Substitutions in a nanobody directed at a DUF2591 protein

An acidic protein surface poses a chemical problem: carboxylates are well solvated, and a binder that covers them must compensate for the water it displaces. The site considered here, on a DUF2591 domain-containing protein from Burkholderiales, mixes aspartates and glutamates with aliphatic and aromatic side chains, so charged and nonpolar groups must be accommodated side by side.

Target sequence: MKVAELEGALLDYWVARAEFPDMPERAVALKAIPFSSSWQHGGPIIGRALISVLYGPVDSLTEPGYWTGFIRPSDDEGYDGPTQLVAAMRAYVTSKFGHEVPEVSL

Starting nanobody (VHH) sequence: ELQLVESGGGLVQAGGSLTVSCAASGFTLSYYSMGWSRQAPGKERELVAYITNGSRTLYEDTVKGRFTISRDNAKNTLYLQMNSLKPEDTAMYYCARRNARLRRFDYWGQGTQVTVSG

A model of the two together, with the target as the first chain:
């Protein structure tokens, strides 16, 4: 499944996999930490991973409250989300696992 | 070598429907936000439809409800389905790739002509 479409518990699961690579059972066996909806949990990742987040409408098509996350200056793709945290966490997961991840049941 | 090649334009009667296509090569289309713009003779190019790499869609007000942007990842192809066509929709239609960091379209196709007779 595409990382650019991950949201909610599935997005948080893959962020947890990135944060705890030696303990994959923790991301499955425990309730997912709300990285994409809690600044207490997602915010430190933004700073540590040097994630940039831009607010932005597309030229003549206005879209209030939409955000784009970038993790490296050479990444022209951008990773969109309805919130800063979602955009940033999608960018983070892509940087660790690429554009697609295996499907998982939670 | 990055290429965007539009096709499927033609002559259609007012009220009719038409689908235009944009085949991408040299990059994975679904990793980028993409747009359709149009330009009528003597007018400025205008963005009419946009799709994010997360599959979120945006439309110019004058085409909302009539036009649908979509893509087929397996074919690396972008589409614009145009319904209820009006003579004012007559234009050259271009697909373009968004550079999200630079906040501009950085690659354009050569366009496909859509002519709506009324």
């Amino acid at each position: 499944m595409k990382v650019a479409e991950l949201e909610g518990a599935l997005l948080d699961y893959w962020v947890a996999r990135a944060e705890f690579p030696d303990m994959p059972e923790r991301a499955v066996a425990l309730k997912a930490i709300p990285f994409s909806s809690s600044w207490q949990h997602g915010g430190p990742i933004i700073g540590r991973a040097l994630i940039s987040v831009l607010y932005g409408p597309v030229d003549s098509l206005t879209e209030p409250g939409y955000w784009t996350g970038f993790i490296r200056p050479s990444d022209d793709e951008g990773y969109d989300g309805p919130t800063q945290l979602v955009a940033a966490m999608r960018a983070y997961v892509t940087s660790k696992f690429g554009h697609e991840v295996p499907e998982v049941s939670l | 070598e990055l290429q965007l090649v539009e096709s499927g334009g033609g002559l259609v009667q007012a009220g009719g429907s038409l689908t235009v296509s944009c085949a991408a090569s040299g990059f994975t289309l679904s990793y980028y936000s993409m747009g359709w713009s149009r330009q009528a003779p003597g007018k400025e190019r205008e963005l009419v439809a946009y799709i994010t790499n997360g599959s979120r869609t945006l439309y110019e007000d004058t085409v909302k409800g009539r036009f649908t942007i979509s893509r087929d990842n397996a074919k690396n192809t972008l589409y614009l389905q145009m319904n209820s066509l009006k003579p004012e929709d007559t234009a050259m239609y271009y697909c373009a790739r968004r550079n999200a960091r630079l906040r501009r379209f950085d690659y354009w196709g050569q366009g496909t002509q859509v002519t709506v007779s009324g």

Every structure here is a prediction, and every binding outcome is inferred from those models without measurement. Numbering is sequential along each chain and follows no antibody scheme. All substitutions are in the binder, and each trial is made on, and compared with, the best design so far, called the baseline.

1. Combining p.Tyr31Thr in CDR1 with p.Ala100Phe in CDR3 greatly reduces predicted binding. Phe100 keeps the backbone hydrogen bond to target Asp76 and adds packing against target Thr68, Phe70, Glu77 and Gly78. Thr31, however, retains target His99 but not Glu77, and hydrogen bonds from binder Asn53 to target Lys2 and binder Arg103 to target Tyr55 disappear. Neither substitution can be blamed separately.

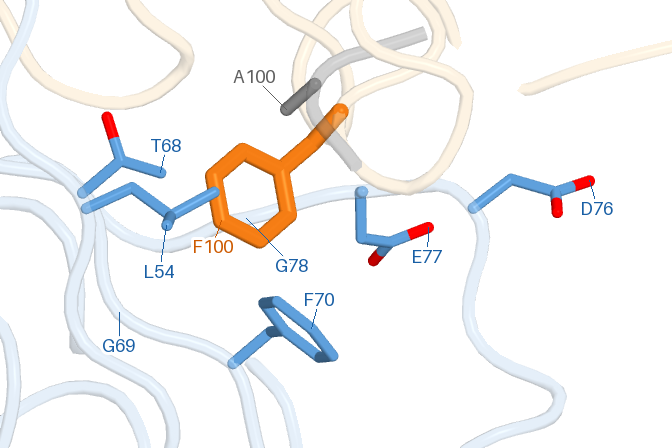
The p.Ala100Phe site, with the old side chain gray, the new one orange, and target residues including Thr68, Phe70 and Glu77 blue. Each close-up shows one of several predicted models, with close polar atoms joined by dashes; the text follows the consensus of the predictions, so the two can differ.

2. With p.Ser30Gly in CDR1, the design is predicted to bind more weakly. Serine only grazes target Lys2, whereas glycine forms a backbone hydrogen bond to it. Neighbouring binder Tyr31 loses its packing on target Glu77, perhaps because glycine loosens the loop.

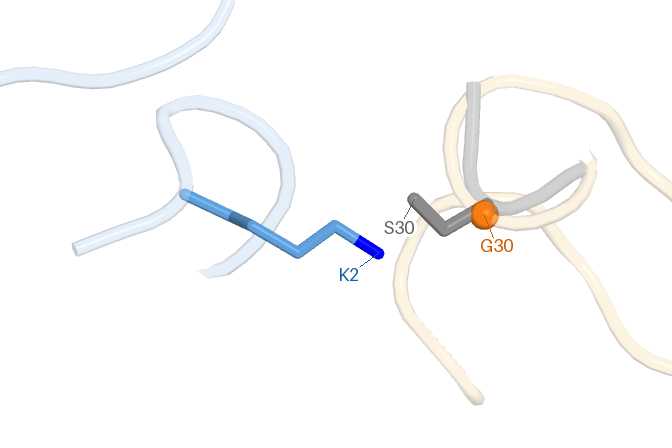
The p.Ser30Gly substitution beside target Lys2.

3. Introducing p.Gly54Glu in CDR2 and p.Asn99His in CDR3 reduces predicted binding. Where glycine makes little contact, Glu54 meets target Asp80 and forms a salt bridge with target Arg90. His99 stays against target Asp76 without asparagine's hydrogen bond. Binder Tyr32 and Arg97 gain polar contacts to that aspartate, but binder Tyr31 leaves target Glu77, and the gains apparently fall short.

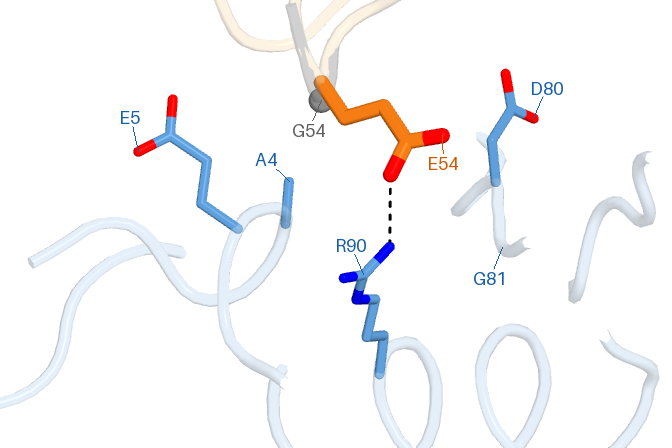
The p.Gly54Glu substitution with target Ala4, Glu5, Asp80 and Arg90.

4. Predicted binding falls with p.Tyr59Asp in CDR2. Both side chains merely brush target Leu61, so direct contacts do not explain the result. Binder Tyr31 again loses target Glu77, suggesting an indirect effect.

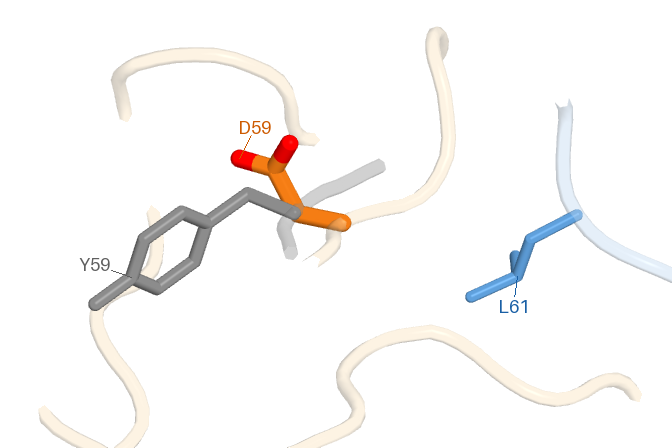
The p.Tyr59Asp substitution near target Leu61.

5. The CDR2 substitution p.Thr52Val weakens predicted binding. Valine rests against target Asp80 as threonine does, but a methyl replaces the hydroxyl, probably a poorer neighbour for a carboxylate. Binder Asn53 also loses its backbone hydrogen bond to target Lys2, although new packing appears at target Tyr79 and Val58.

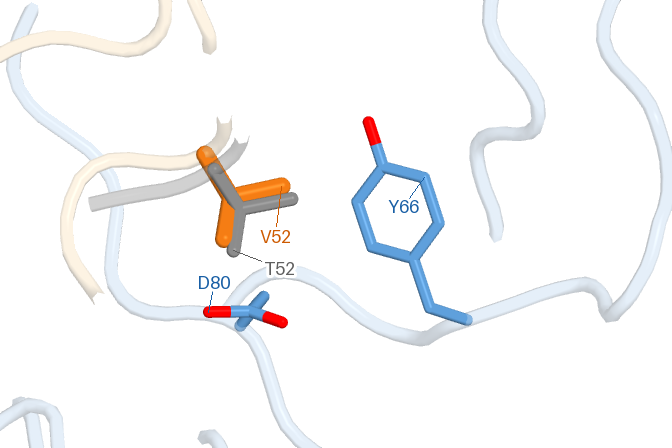
The p.Thr52Val substitution with target Tyr66 and Asp80.

6. Together, p.Tyr31Ser in CDR1 and p.Arg101Asn in CDR3 reduce predicted binding. Ser31 touches target Glu77 but no longer His99. Asn101 remains on target Phe70, trading a salt bridge with target Asp76 for a hydrogen bond to the backbone of target Asp75. Binder Arg103 also loses its bond to target Tyr55. The missing ring, the missing charge or both could be responsible.

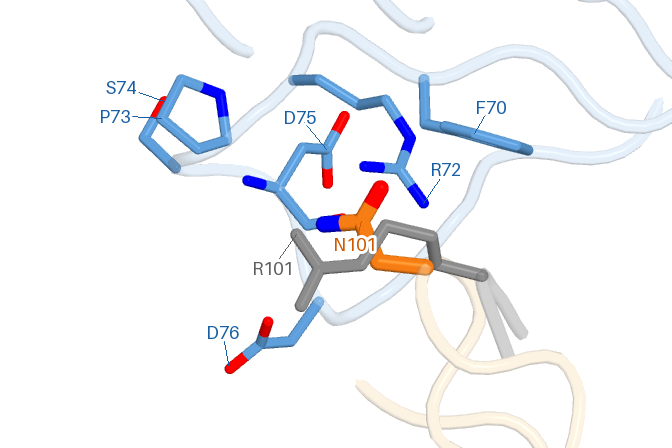
The p.Arg101Asn substitution among target Phe70, Asp75 and Asp76.

7. The design carrying p.Thr57Arg in CDR2 and p.Arg98Thr in CDR3 is predicted to bind more tightly. Position 98 exchanges a salt bridge with target Asp59 for packing on target Val58, while binder Leu47 settles against that aspartate. Binder Tyr32 gains a hydrogen bond to target Asp76 as binder Asn99 loses one, and binder Asn53 reaches target Tyr79. Position 57 has no persistent contact before or after, though arginine may complement the target's negative charge. Their contributions cannot be separated, and both substitutions enter the baseline.

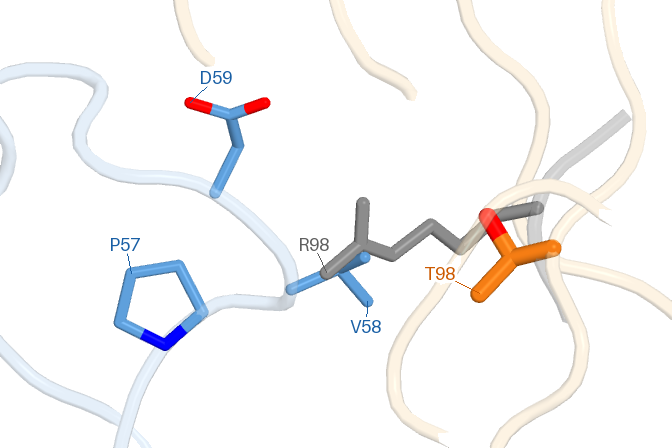
The p.Arg98Thr substitution beside target Pro57, Val58 and Asp59.

8. Predicted binding is reduced by p.Tyr32Val in CDR1. Tyrosine lies against target Asp76 and Glu77 and hydrogen bonds to the former; valine, shorter and nonpolar, keeps only Glu77. Binder Tyr31 loses that glutamate, and binder Arg101 loses its backbone bond to target Asp75, suggesting that the ring also supports nearby contacts.

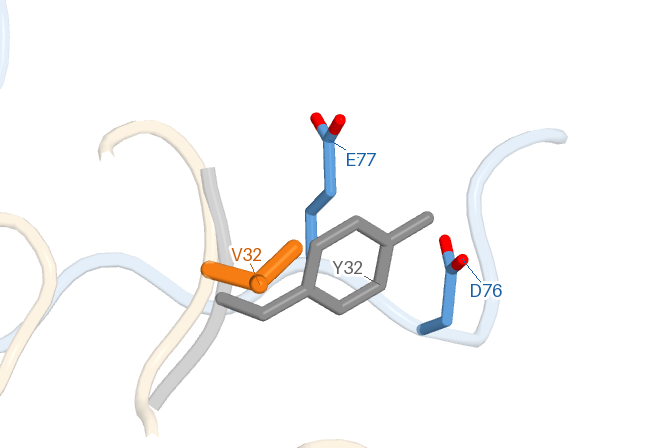
The p.Tyr32Val substitution with target Asp76 and Glu77.

9. Made alone, p.Tyr31Ser sharply reduces predicted binding. The baseline's CDR1 tyrosine contacts target Glu77 and His99, whereas the serine variant cannot be reliably placed on the target. The large ring probably helps seat the loop, consistent with trials 1 and 6, although the penalty varies with context.

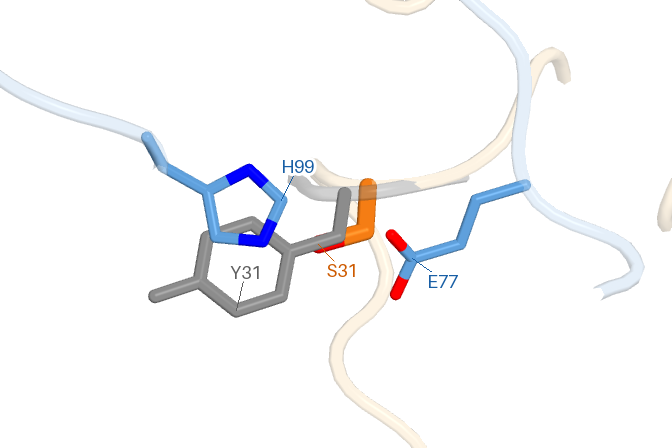
The site of p.Tyr31Ser with target Glu77 and His99.

10. With p.Tyr32Lys in CDR1, the nanobody is expected to bind more weakly. Despite its complementary charge, lysine scarcely reaches target Asp76 and Glu77, which tyrosine covers. Binder Ser33 gains hydrogen bonding to target Glu77, but binder Tyr31, Leu47 and Thr98 lose packing. Charge seems a poor replacement for the ring's shape.

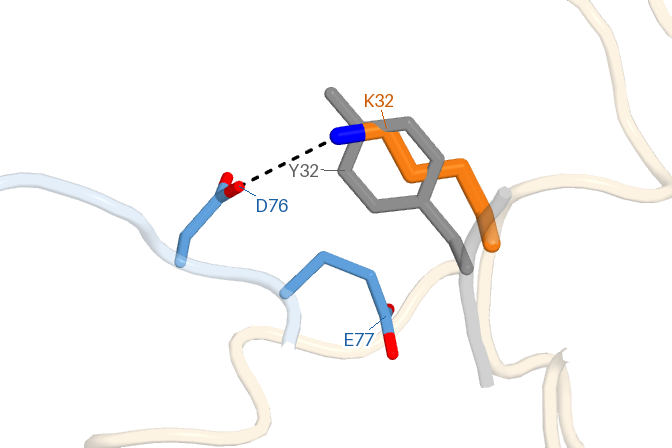
The p.Tyr32Lys substitution near target Asp76 and Glu77.

11. On its own, p.Gly54Glu in CDR2 causes a large drop in predicted binding. In this baseline the glycine backbone hydrogen bonds to target Asp80; with glutamate, no dependable binding arrangement emerges. Added bulk and negative charge beside that aspartate are plausible causes, and may also have contributed in trial 3.

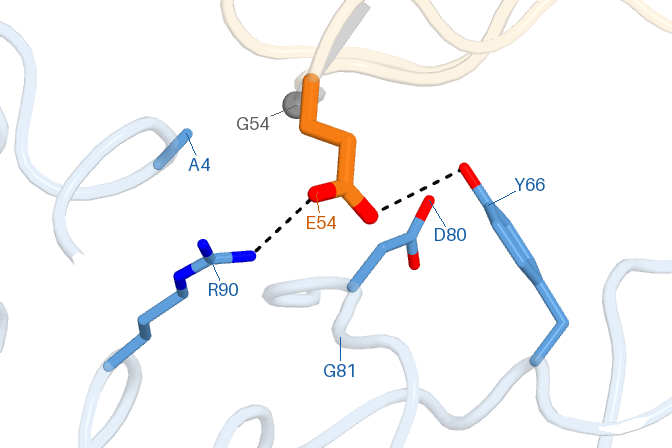
The site of p.Gly54Glu with target Tyr66, Asp80 and Arg90.

12. Predicted binding is improved by p.Ser55Lys in CDR2. The baseline serine hardly touches target Glu5, whereas the longer lysine packs against it, plausibly helped by opposite charge although no salt bridge is modelled there. Binder Arg56 gains a salt bridge with target Glu63, and binder Tyr50 moves from target Val58 to Pro57 and Tyr66. Binder Gly54 gives up its bond to target Asp80. Lys55 joins the baseline.

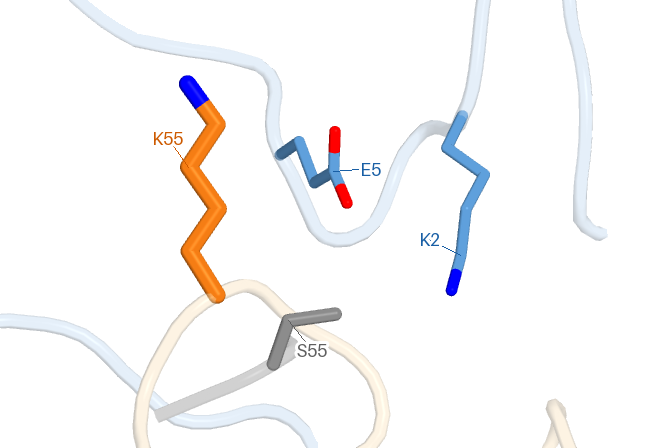
The p.Ser55Lys substitution with target Lys2 and Glu5.

13. The CDR3 substitution p.Arg97Asn greatly weakens predicted binding. Arginine forms a salt bridge with target Asp76, while the shorter, neutral asparagine has no lasting target contact. Binder Tyr32 also loses its hold on that aspartate, and binder Tyr31 shifts from target Glu77 to Glu100. The salt bridge therefore appears to help organize CDR1 as well.

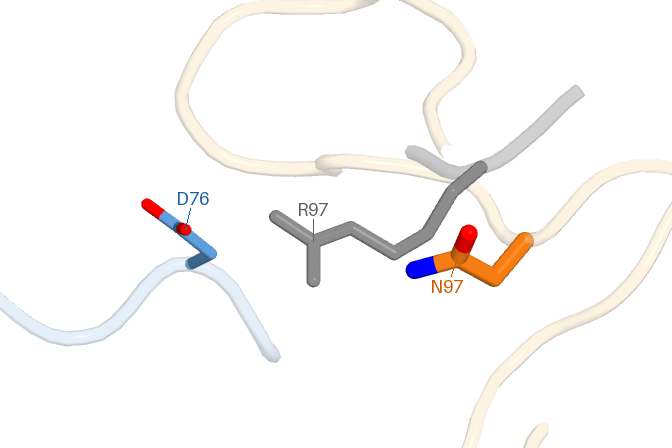
The p.Arg97Asn substitution beside target Asp76.

14. Pairing p.Asn53Trp with p.Leu58Trp in CDR2 gives a design predicted to bind far more weakly. Trp53 spreads across a patch including target Ala4, Tyr79 and Arg90 and hydrogen bonds to target His99, but forfeits asparagine's bonds to target Lys2 and Gly78. Trp58 keeps target Thr62 and Glu63 while losing Leu61 and Tyr66. Binder Leu47, Tyr50 and Thr52 also lose packing, so either ring, or both, may displace the surrounding surface.

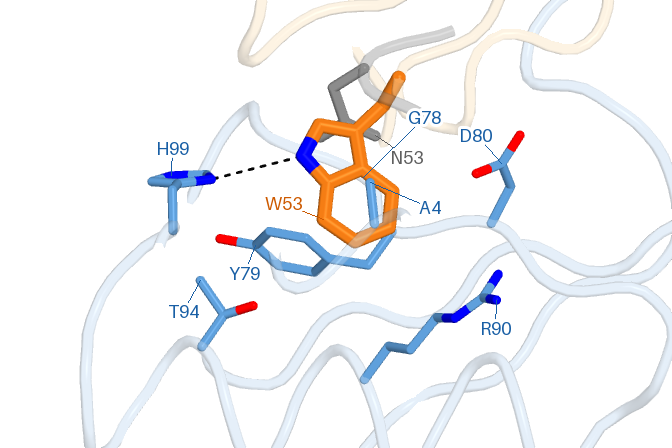
The p.Asn53Trp substitution among target Ala4, Tyr79, Arg90 and His99.

15. Predicted binding declines with p.Tyr32Asn in CDR1. Asparagine loses tyrosine's contacts with target Asp76 and only skims Glu77. Binder Arg101 replaces binder Arg97 as the aspartate's salt-bridge partner. Like valine and lysine, an amide apparently cannot match tyrosine's combination of reach, flat surface and hydroxyl.

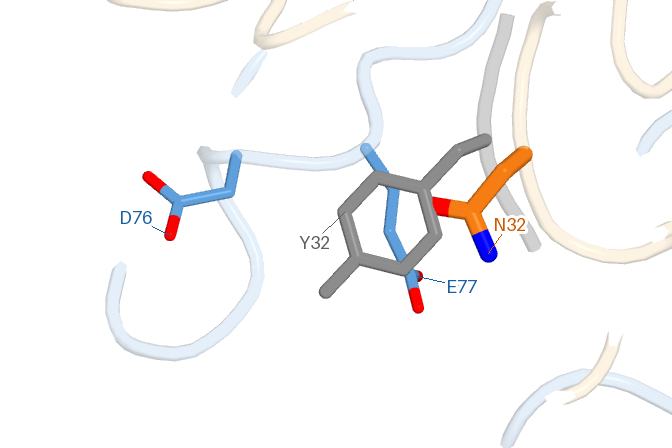
The p.Tyr32Asn substitution with target Asp76 and Glu77.

16. Combining p.Lys55Gly in CDR2 with p.Thr98Tyr in CDR3 reduces predicted binding severely. Glycine abandons target Glu5, while Tyr98 keeps target Val58 and adds Pro57. Elsewhere, binder Tyr31 loses target Glu77 and binder Tyr32 its hydrogen bond to target Asp76. The cost could come from removing lysine, accommodating the larger ring, or both.

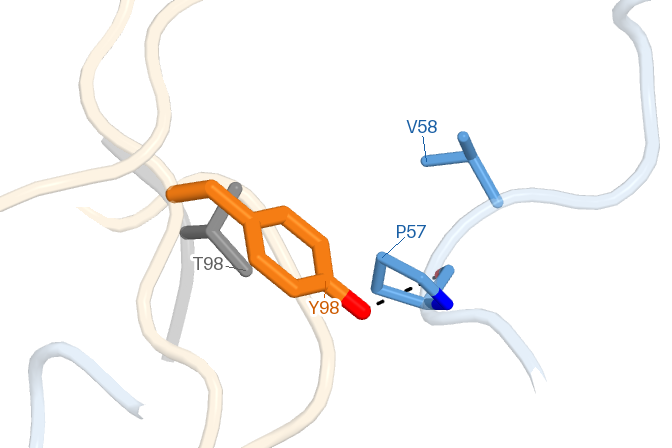
The p.Thr98Tyr substitution beside target Pro57 and Val58.

17. With p.Leu58Asn in CDR2, predicted binding is much reduced. Leucine fits against target Leu61, Thr62, Glu63 and Tyr66; asparagine retains only Leu61 and Glu63, and binder Tyr31, Tyr32 and Phe105 lose contacts too. Because the side chains are similar in size, nonpolar character probably matters here.

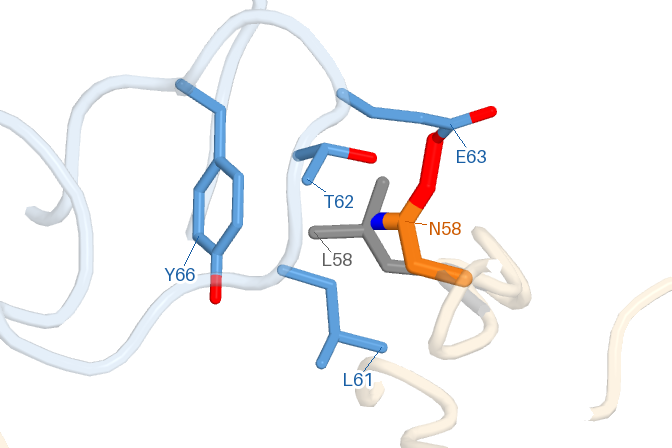
The p.Leu58Asn substitution among target Leu61, Thr62, Glu63 and Tyr66.

The best design is that of trial 12, which carries p.Ser55Lys, p.Thr57Arg and p.Arg98Thr. It is predicted to bind much more tightly than the starting nanobody, and its interface is modelled with confidence.

Final sequence: ELQLVESGGGLVQAGGSLTVSCAASGFTLSYYSMGWSRQAPGKERELVAYITNGKRRLYEDTVKGRFTISRDNAKNTLYLQMNSLKPEDTAMYYCARTNARLRRFDYWGQGTQVTVSG

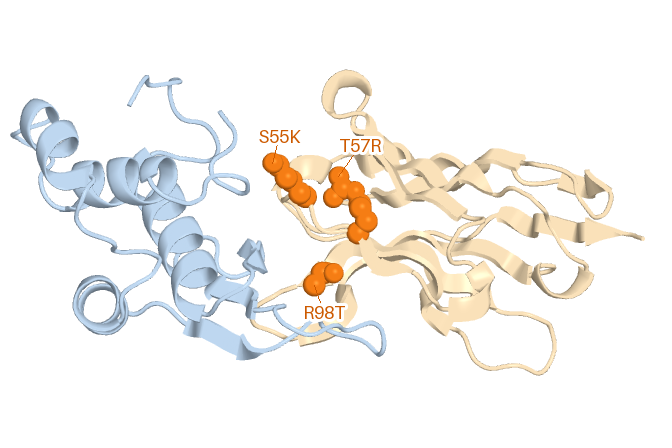
The final complex, with the target pale blue, the binder pale orange and side chains that differ from the start as orange spheres.

The predictions favor a binder that meets this acidic site with fitted aromatic rings and well-placed positive charges. Binder Tyr31 and Tyr32 cover target Asp76, Glu77 and His99, with binder Arg97 pairing with the aspartate. In CDR2, they favor a hydroxyl at 52 beside target Asp80, glycine at 54, lysine at 55 against target Glu5, and leucine at 58 against target Leu61 and Tyr66. Binder Arg57 and the compact Thr98 are supported only as a pair. Binder Asn53 hydrogen bonds to target Lys2 and Gly78, binder Arg56 pairs with target Glu63 and Asp80, and binder Arg101 with target Asp75, although no trial isolates these roles.

The predictions disfavor replacing the CDR1 tyrosines with smaller or flexible side chains, placing glycine at 30, introducing acids at 54 or 59, removing the charge at 97, or making 58 polar. Every combination that adds a large aromatic residue also fares poorly, suggesting that extra local contact is worth little when established contacts elsewhere are lost.